# Substitutions in a nanobody against a Salvia DRBM domain-containing protein

The target is a DRBM domain-containing protein from Salvia: MLSQECRNPSPNFSNPTSSTVSVNSNNQSDFVKGSAKAYLHLLCTAKHWKQPLFECCNEEGPPHIKLFTFKVSILSEVGFVILESYSHARSTKKAAAEDAAEGALWCLKHMTI

The starting nanobody, numbered sequentially rather than by an antibody scheme, is: QVQLQESGGGLVQAGDSLRLSCAASGRTSGINAMGWFRQAPGKEREFVAASGSITQYADSVKGRFTISRNNAKNTVYLQMNSLKPEDTAVYYCVAIVGLGDDSDIFYMPDLYWGQGTQVTVSS

Backbone model:
């Protein structure tokens, strides 16, 4: 399988309540927010893939408003690159790594179409 | 739905060993992988180990921690040897459910978390 480069097609500009068709009473905001990396780690384990590899691939801007871009690489058991996802530029490394993971999950979900 | 209950945390000295357990209950037949994350004070929750079709570890714990499962009891264990103060954290059990045999990438299964168990390693 040839490797693919993916990006999340929208920045996460949705308001925080987009998890919400709110009245359906899912109070699992901790599960939803910041869970993409955890999901990806567990998914790779379940699919017999190597652990996702996160790398900071760019830092830009002045020190007080520095932005970070992360890449996540998804590798097969034998080390073949299945896909790579780049984050949007984010104000923290944590947010950039989560954004890269979200893009990878989006790409994995849509690759079967 | 799946409920996860951790146990086995506590206060130990550097160099000691500790064994965590996580028992799954509810609709456990679809569990594809179970694992552990940890969160130290003021830090992000980070991956520790997972057991599914393969077993995987974070680099920081390789050689010291061993994950295992008892599928008949729907329980995952984390044997933690040579503990360091840096291992101090709340340890959370996690499970992913509903993936299926052929790993339908399009289908995104649910992730479940336990409540966490405290591990404190003093020098």
């Amino acid at each position: 399988m040839l490797s693919q480069e993916c990006r999340n097609p929208s920045p996460n500009f949705s308001n925080p309540t987009s998890s919400t068709v709110s009245v359906n009473s899912n109070n699992q905001s901790d599960f939803v927010k910041g869970s993409a990396k955890a999901y990806l780690h567990l998914l790779c384990t379940a699919k017999h893939w190597k652990q996702p590899l996160f790398e900071c691939c760019n830092e830009e801007g002045p020190p007080h408003i520095k932005l970070f871009t992360f890449k996540v690489s998804i590798l097969s058991e034998v080390g073949f690159v299945i896909l790579e996802s780049y984050s949007h530029a984010r104000s923290t490394k944590k947010a950039a790594a989560e954004d890269a993971a979200e893009g990878a999950l989006w790409c994995l979900k849509h690759m079967t179409i | 739905q799946v409920q996860l209950q951790e146990s086995g945390g506590g206060l130990v000295q550097a160099g000691d060993s500790l064994r965590l357990s996580c028992a799954a209950s509810g609709r456990t037949s679809g569990i594809n992988a179970m694992g552990w994350f940890r969160q130290a004070p003021g830090k992000e929750r980070e991956f520790v180990a997972a057991s599914g079709s393969i077993t995987q570890y974070a680099d920081s714990v390789k050689g010291r921690f061993t994950i295992s499962r008892n599928n008949a009891k729907n329980t995952v264990y984390l044997q933690m040897n040579s503990l360091k103060p840096e291992d101090t954290a709340v340890y959370y059990c996690v499970a992913i459910v509903g993936l299926g045999d052929d790993s339908d990438i399009f289908y995104m299964p649910d992730l479940y978390w336990g409540q966490g168990t405290q591990v404190t390693v003093s020098s």

All structures and binding effects described here are computed, not measured.

## N32L/A50Y

Compared with the starting nanobody, N32L/A50Y produces far looser predicted binding. Binder A50, in CDR2, rests against target T45, while binder N32, in CDR1, only grazes target A46. The variant cannot be placed reliably on the target. A tyrosine ring may be too large for the alanine's space, though the two substitutions are not tested separately. The starting nanobody remains the parent sequence.

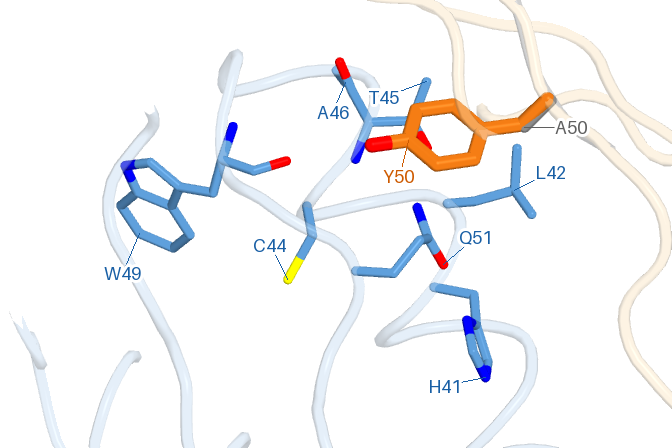
A50Y is overlaid on the earlier pose near target H41, T45 and W49, with the old side chain gray, the new one orange and target residues blue. These views use one predicted model apiece and draw its polar contacts as dashes; the discussion ignores those that don't recur across predictions.

## I54K/I96L/F106Y

Our calculations indicate that I54K/I96L/F106Y strongly favors complex formation. In CDR2, K54 keeps the isoleucine's contacts with target T45 and H48 and adds a hydrogen bond to the target W49 backbone. Lysine can do both because its long hydrocarbon stem ends in an amine. Binder S53 also gains hydrogen bonds from its backbone to target T45 and H48.

In CDR3, L96 meets target Y39, L42 and L43 as isoleucine does, while Y106 trades packing against target T112 for a light touch on target K109. The extra hydrogen bonds plausibly help, but no single substitution can be credited. All three enter the parent sequence.

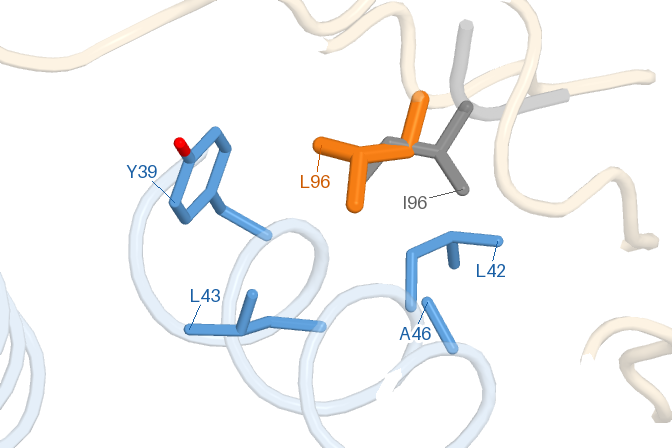
I96L is shown with target Y39, L42 and L43.

## A58L/L96F/Y107F

Predicted affinity after A58L/L96F/Y107F stands far below that of the parent sequence, and no dependable complex emerges. In the parent, binder A58 only brushes target Q51 and binder Y107 has no lasting contact, whereas binder L96 nestles against target Y39, L42 and L43. A rigid phenyl ring crowding that hydrophobic patch is therefore a likely cause.

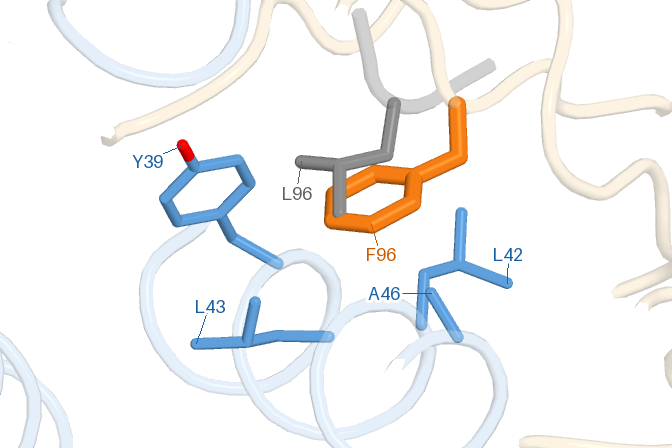
L96F is shown with target Y39, L42 and L43.

## S53N/Y57M/L96Y

The binder bearing S53N/Y57M/L96Y is predicted to underperform the parent sequence by a wide margin. In the parent's CDR2, S53 hydrogen-bonds to target T45, A46 and H48, and the Y57 backbone bonds to target Q51. The variant has no trustworthy pose. Another aromatic at binder position 96 may overfill the leucine's site, but disruption of CDR2 could also contribute.

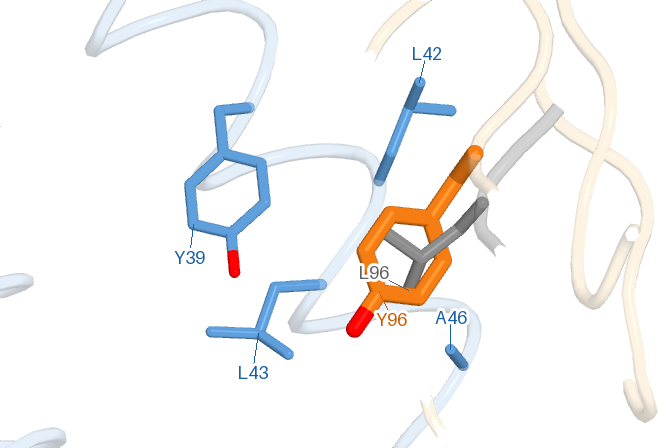
L96Y appears beside target Y39, L42 and L43.

## S51T/Y106Q/L111W

Carrying S51T/Y106Q/L111W, the binder forms a modelled interaction weaker than that of the parent sequence. Binder positions 51 and 106 remain marginal contacts. In CDR3, W111 keeps target A38 and Y39 but exchanges target L42 for S35. Although binder I105 gains packing, binder S53 and K54 each lose a hydrogen bond to the target backbone. The bulky indole may shift how the nanobody sits.

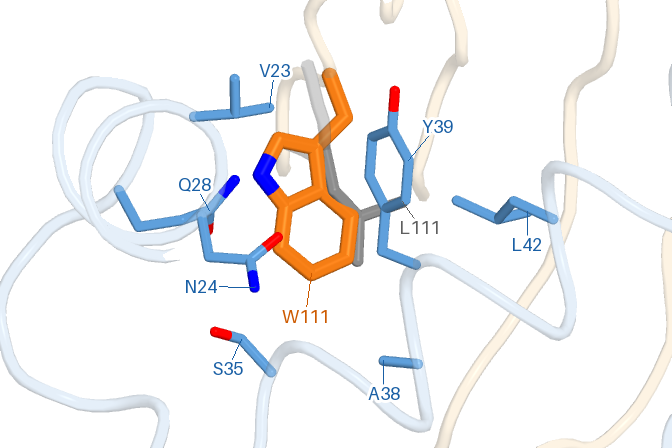
L111W is shown with target S35, A38, Y39 and L42.

## Q56E/M108V

Introducing Q56E/M108V sharply lowers the binder's predicted affinity and leaves its placement uncertain. In the parent's CDR2, Q56 hydrogen-bonds to target T45 and the backbone of target W49 and Q51. Glutamate has a similar shape but cannot donate hydrogen bonds, and its charge may sit poorly beside backbone carbonyls. Valine also shortens binder M108, which skims target Y39, L105 and K109.

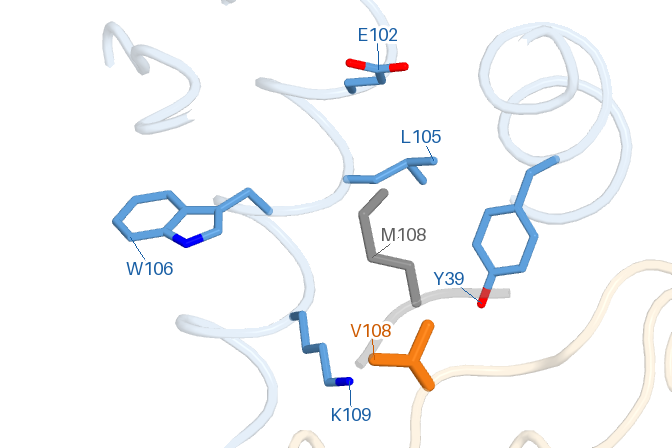
M108V is overlaid on the earlier pose near target Y39, L105 and K109.

## Y57N/Y106F

Compared with the parent sequence, Y57N/Y106F produces looser computed binding. Binder position 57 loses its backbone hydrogen bond to target Q51, while binder F106 grazes target K109 just as tyrosine does. Binder S53 loses three hydrogen bonds, suggesting a shift in CDR2 that a new salt bridge between framework E44 and target K37 does not offset.

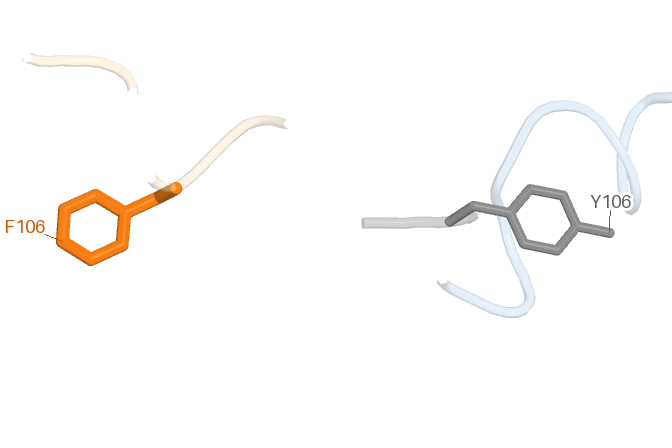
Y106F is shown with the old binder laid onto the new pose and no target residue close enough to draw.

## Y106F/M108L

Our calculations indicate that Y106F/M108L disfavors complex formation. Both CDR3 positions move from glancing contact to firmer packing: F106 against target M111 and T112, and binder L108 against target Y39 and K109. These contacts do not explain the decline, a reminder that more packing need not improve a design.

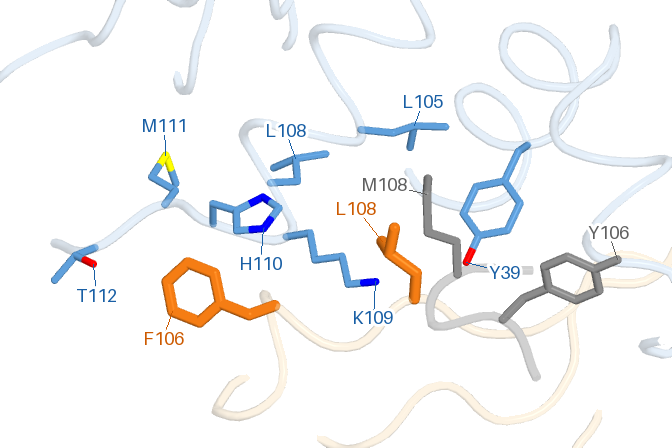
M108L and Y106F appear near target Y39, K109, M111 and T112, with the old binder laid onto the new pose.

## S53Q/M108K

Expected affinity after S53Q/M108K stands far below that of the parent sequence, with no reliable bound structure. Glutamine may be too long to fit where binder S53 approaches the backbone of target T45, A46 and H48, at the end of a helix. Lysine at binder position 108 could also repel target K109.

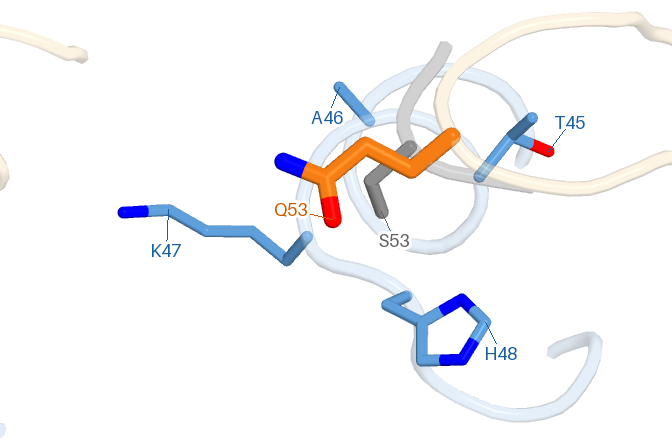
S53Q is shown with target T45, A46, K47 and H48.

## N32D/Y107D

The binder bearing N32D/Y107D outperforms the parent sequence in the predictions. Like the residues they replace, binder D32 only brushes target A46 and binder D107 makes no persistent contact. The one gain is binder L99 settling against target A46, so direct contacts explain little. Added negative charge may complement a target surface bearing K47 and K109. Both substitutions join the parent sequence.

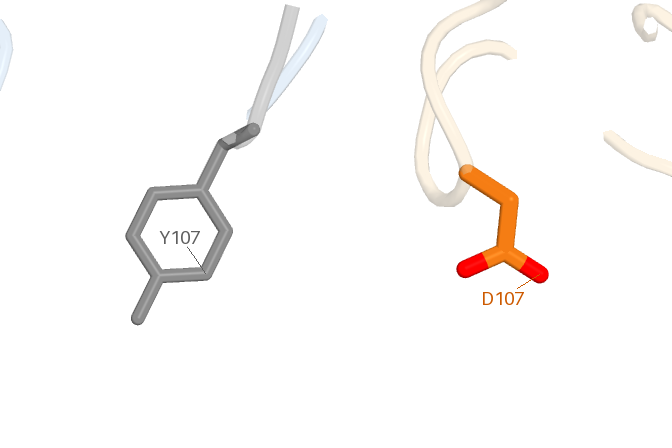
Y107D is shown with the old binder laid onto the new pose and no target residue near enough to draw.

## S53N/I105L

Carrying S53N/I105L, the binder forms a predicted interaction weaker than that of the parent sequence. Binder N53 still leans on target H48 but makes none of the serine's hydrogen bonds, and binder K54 loses its bond to the target W49 backbone. In CDR3, L105 keeps target L108 but loses target K109. Asparagine, though polar, seems a poor geometric match for the serine's site.

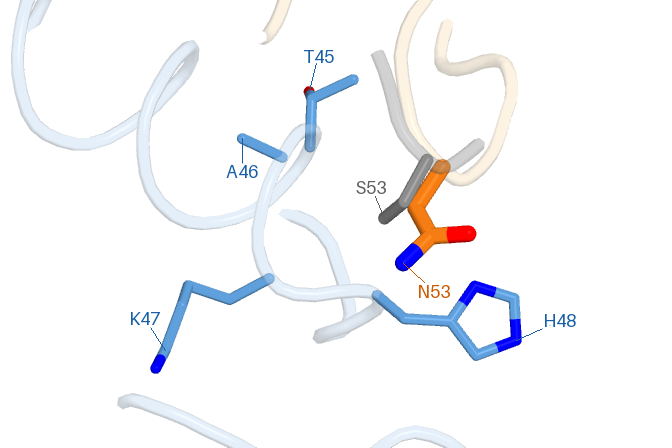
S53N is shown with target T45, A46, K47 and H48.

## G35R/S53N

Introducing G35R/S53N greatly lowers computed affinity, and the variant finds no convincing pose. Binder G35, in CDR1, lies just within reach of target L42. Since the preceding variant still docks with S53N, suspicion falls on arginine, which would put a large, charged side chain beside a hydrophobic surface.

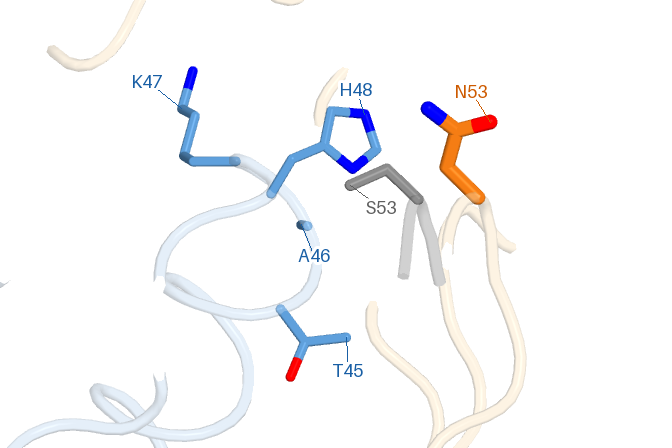
S53N appears beside target T45, A46, K47 and H48.

## Y57W/I105L

Relative to the parent sequence, Y57W/I105L produces looser modelled binding. Binder W57 preserves the backbone hydrogen bond to target Q51. Binder L105, however, only skims target K109, whereas isoleucine packs against target L108 and K109. Binder S53 also loses a bond to target H48, and binder K54 loses the salt bridge to target E77 that it makes in the parent. Either substitution could be responsible.

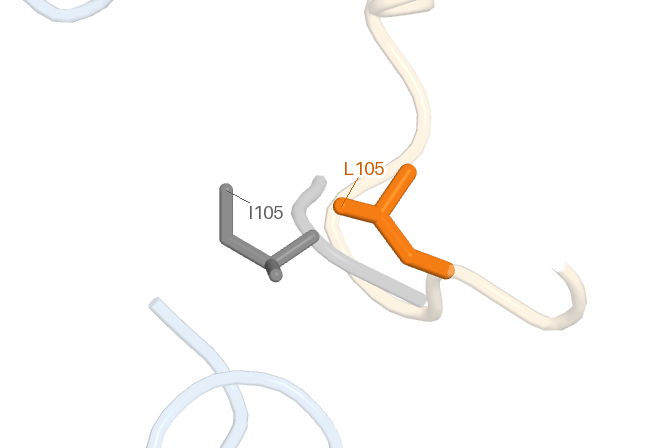
I105L is shown with the old binder laid onto the new pose and no target residue within drawing range.

## K54Y/L96I

Our calculations indicate that K54Y/L96I strongly disfavors complex formation. Binder I96 touches the same three target residues as leucine. Binder Y54 lies against target H48 and W49 and still bonds to the latter's backbone, but gives up target T45 and the salt bridge to target E77. Binder S53 loses two hydrogen bonds as well. The contacts point to the missing lysine, although leucine's shape may also matter.

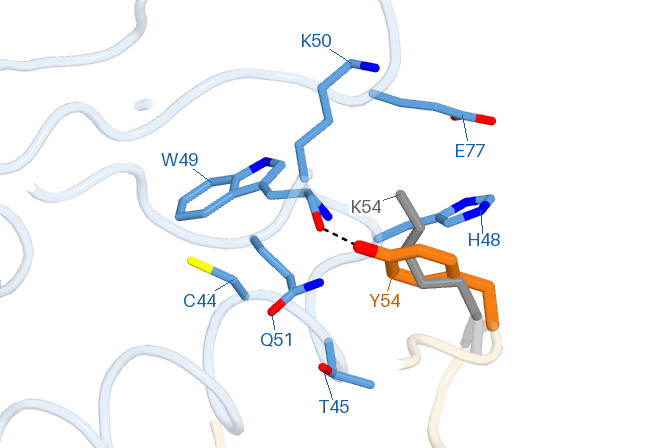
K54Y is shown with target T45, H48, W49 and E77.

## D110S/L111A

Predicted affinity after D110S/L111A stands far below that of the parent sequence, and the binding mode is unresolved. In the parent's CDR3, L111 covers target A38, Y39 and L42, while binder D110 scarcely reaches target Y39. Alanine probably leaves that patch poorly covered, though losing the aspartate's charge could add to the cost.

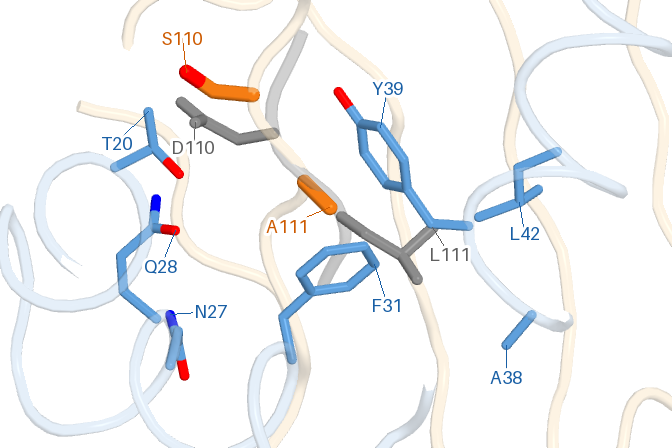
L111A and D110S are shown with target A38, Y39 and L42.

## S103T/I105T/L111F

The binder bearing S103T/I105T/L111F is expected to underperform the parent sequence. Binder F111 retains the leucine's partners, and framework W113 gains a hydrogen bond to target S35. Elsewhere CDR3 loses contact: position 103 with target K47, position 105 with target L108 and K109, and position 99 with target A46 and K47. Threonine may be too small and polar to replace binder I105.

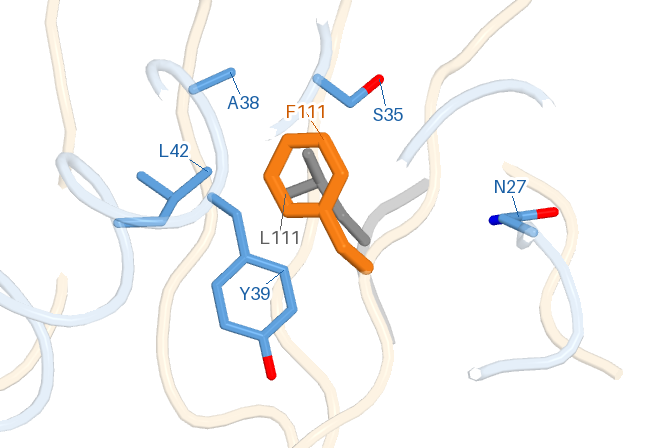
L111F is shown with target S35, A38, Y39 and L42.

## S51R/Q56Y

Carrying S51R/Q56Y, the binder forms a predicted interaction stronger than that of the parent sequence. In CDR2, Y56 replaces the glutamine's hydrogen bonds with packing against target T45 and Q51, while binder R51, like serine, only grazes target T45. Binder A33 gains contact with target T45, and binder S53 loses its bonds to target T45 and A46. Broader packing may outweigh the lost hydrogen bonds, but neither substitution is tested alone. Both are kept.

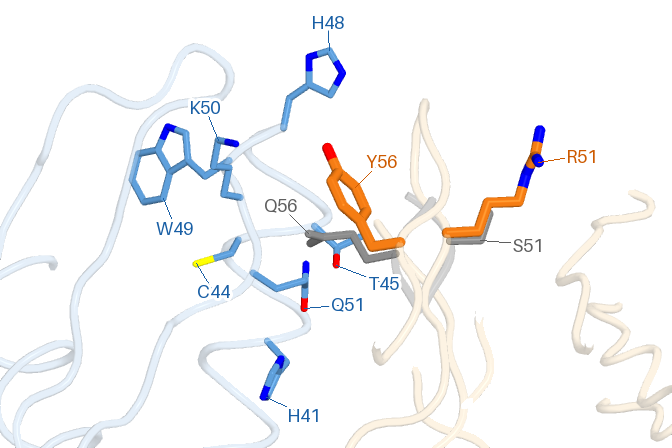
Q56Y and S51R are shown with target H41, T45, W49 and Q51.

## N32D/S51R/I54K/Q56Y/I96L/F106Y/Y107D

The retained substitutions give the best design overall, with a confidently modelled interface and far better predicted binding than the starting nanobody.

Its sequence is: QVQLQESGGGLVQAGDSLRLSCAASGRTSGIDAMGWFRQAPGKEREFVAARGSKTYYADSVKGRFTISRNNAKNTVYLQMNSLKPEDTAVYYCVALVGLGDDSDIYDMPDLYWGQGTQVTVSS

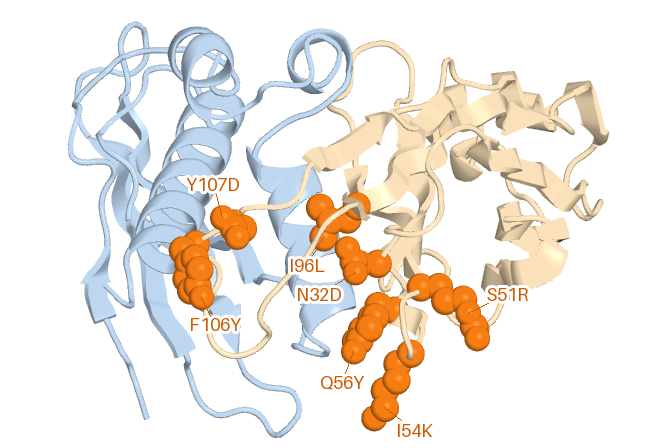
The whole complex shows the target in pale blue and the binder in pale orange, with side chains that differ from the start as orange spheres.

## What this target wants from a binder

The predictions favor hydrophobic coverage of the target's helical A38, Y39, L42 and L43. CDR3 residues V94, L96, M108, P109 and L111 supply it, helped by framework F37 and W113. Leucine appears well sized for binder positions 96 and 111: variants with aromatics at either, or alanine at 111, all fare worse.

Around target T45 and the following loop, the predictions favor a binder with small residues at 50 and 53, a lysine at 54 that can reach target E77, and tyrosine at 56 together with arginine at 51. Aspartates at binder positions 32 and 107 are favored as a pair, despite little direct contact.

Binder changes to avoid include bulk at 35, 50 or 53, glutamate at 56, and replacements of Y57, I105, Y106 or M108. Each occurs only alongside other substitutions, so these preferences remain inferences.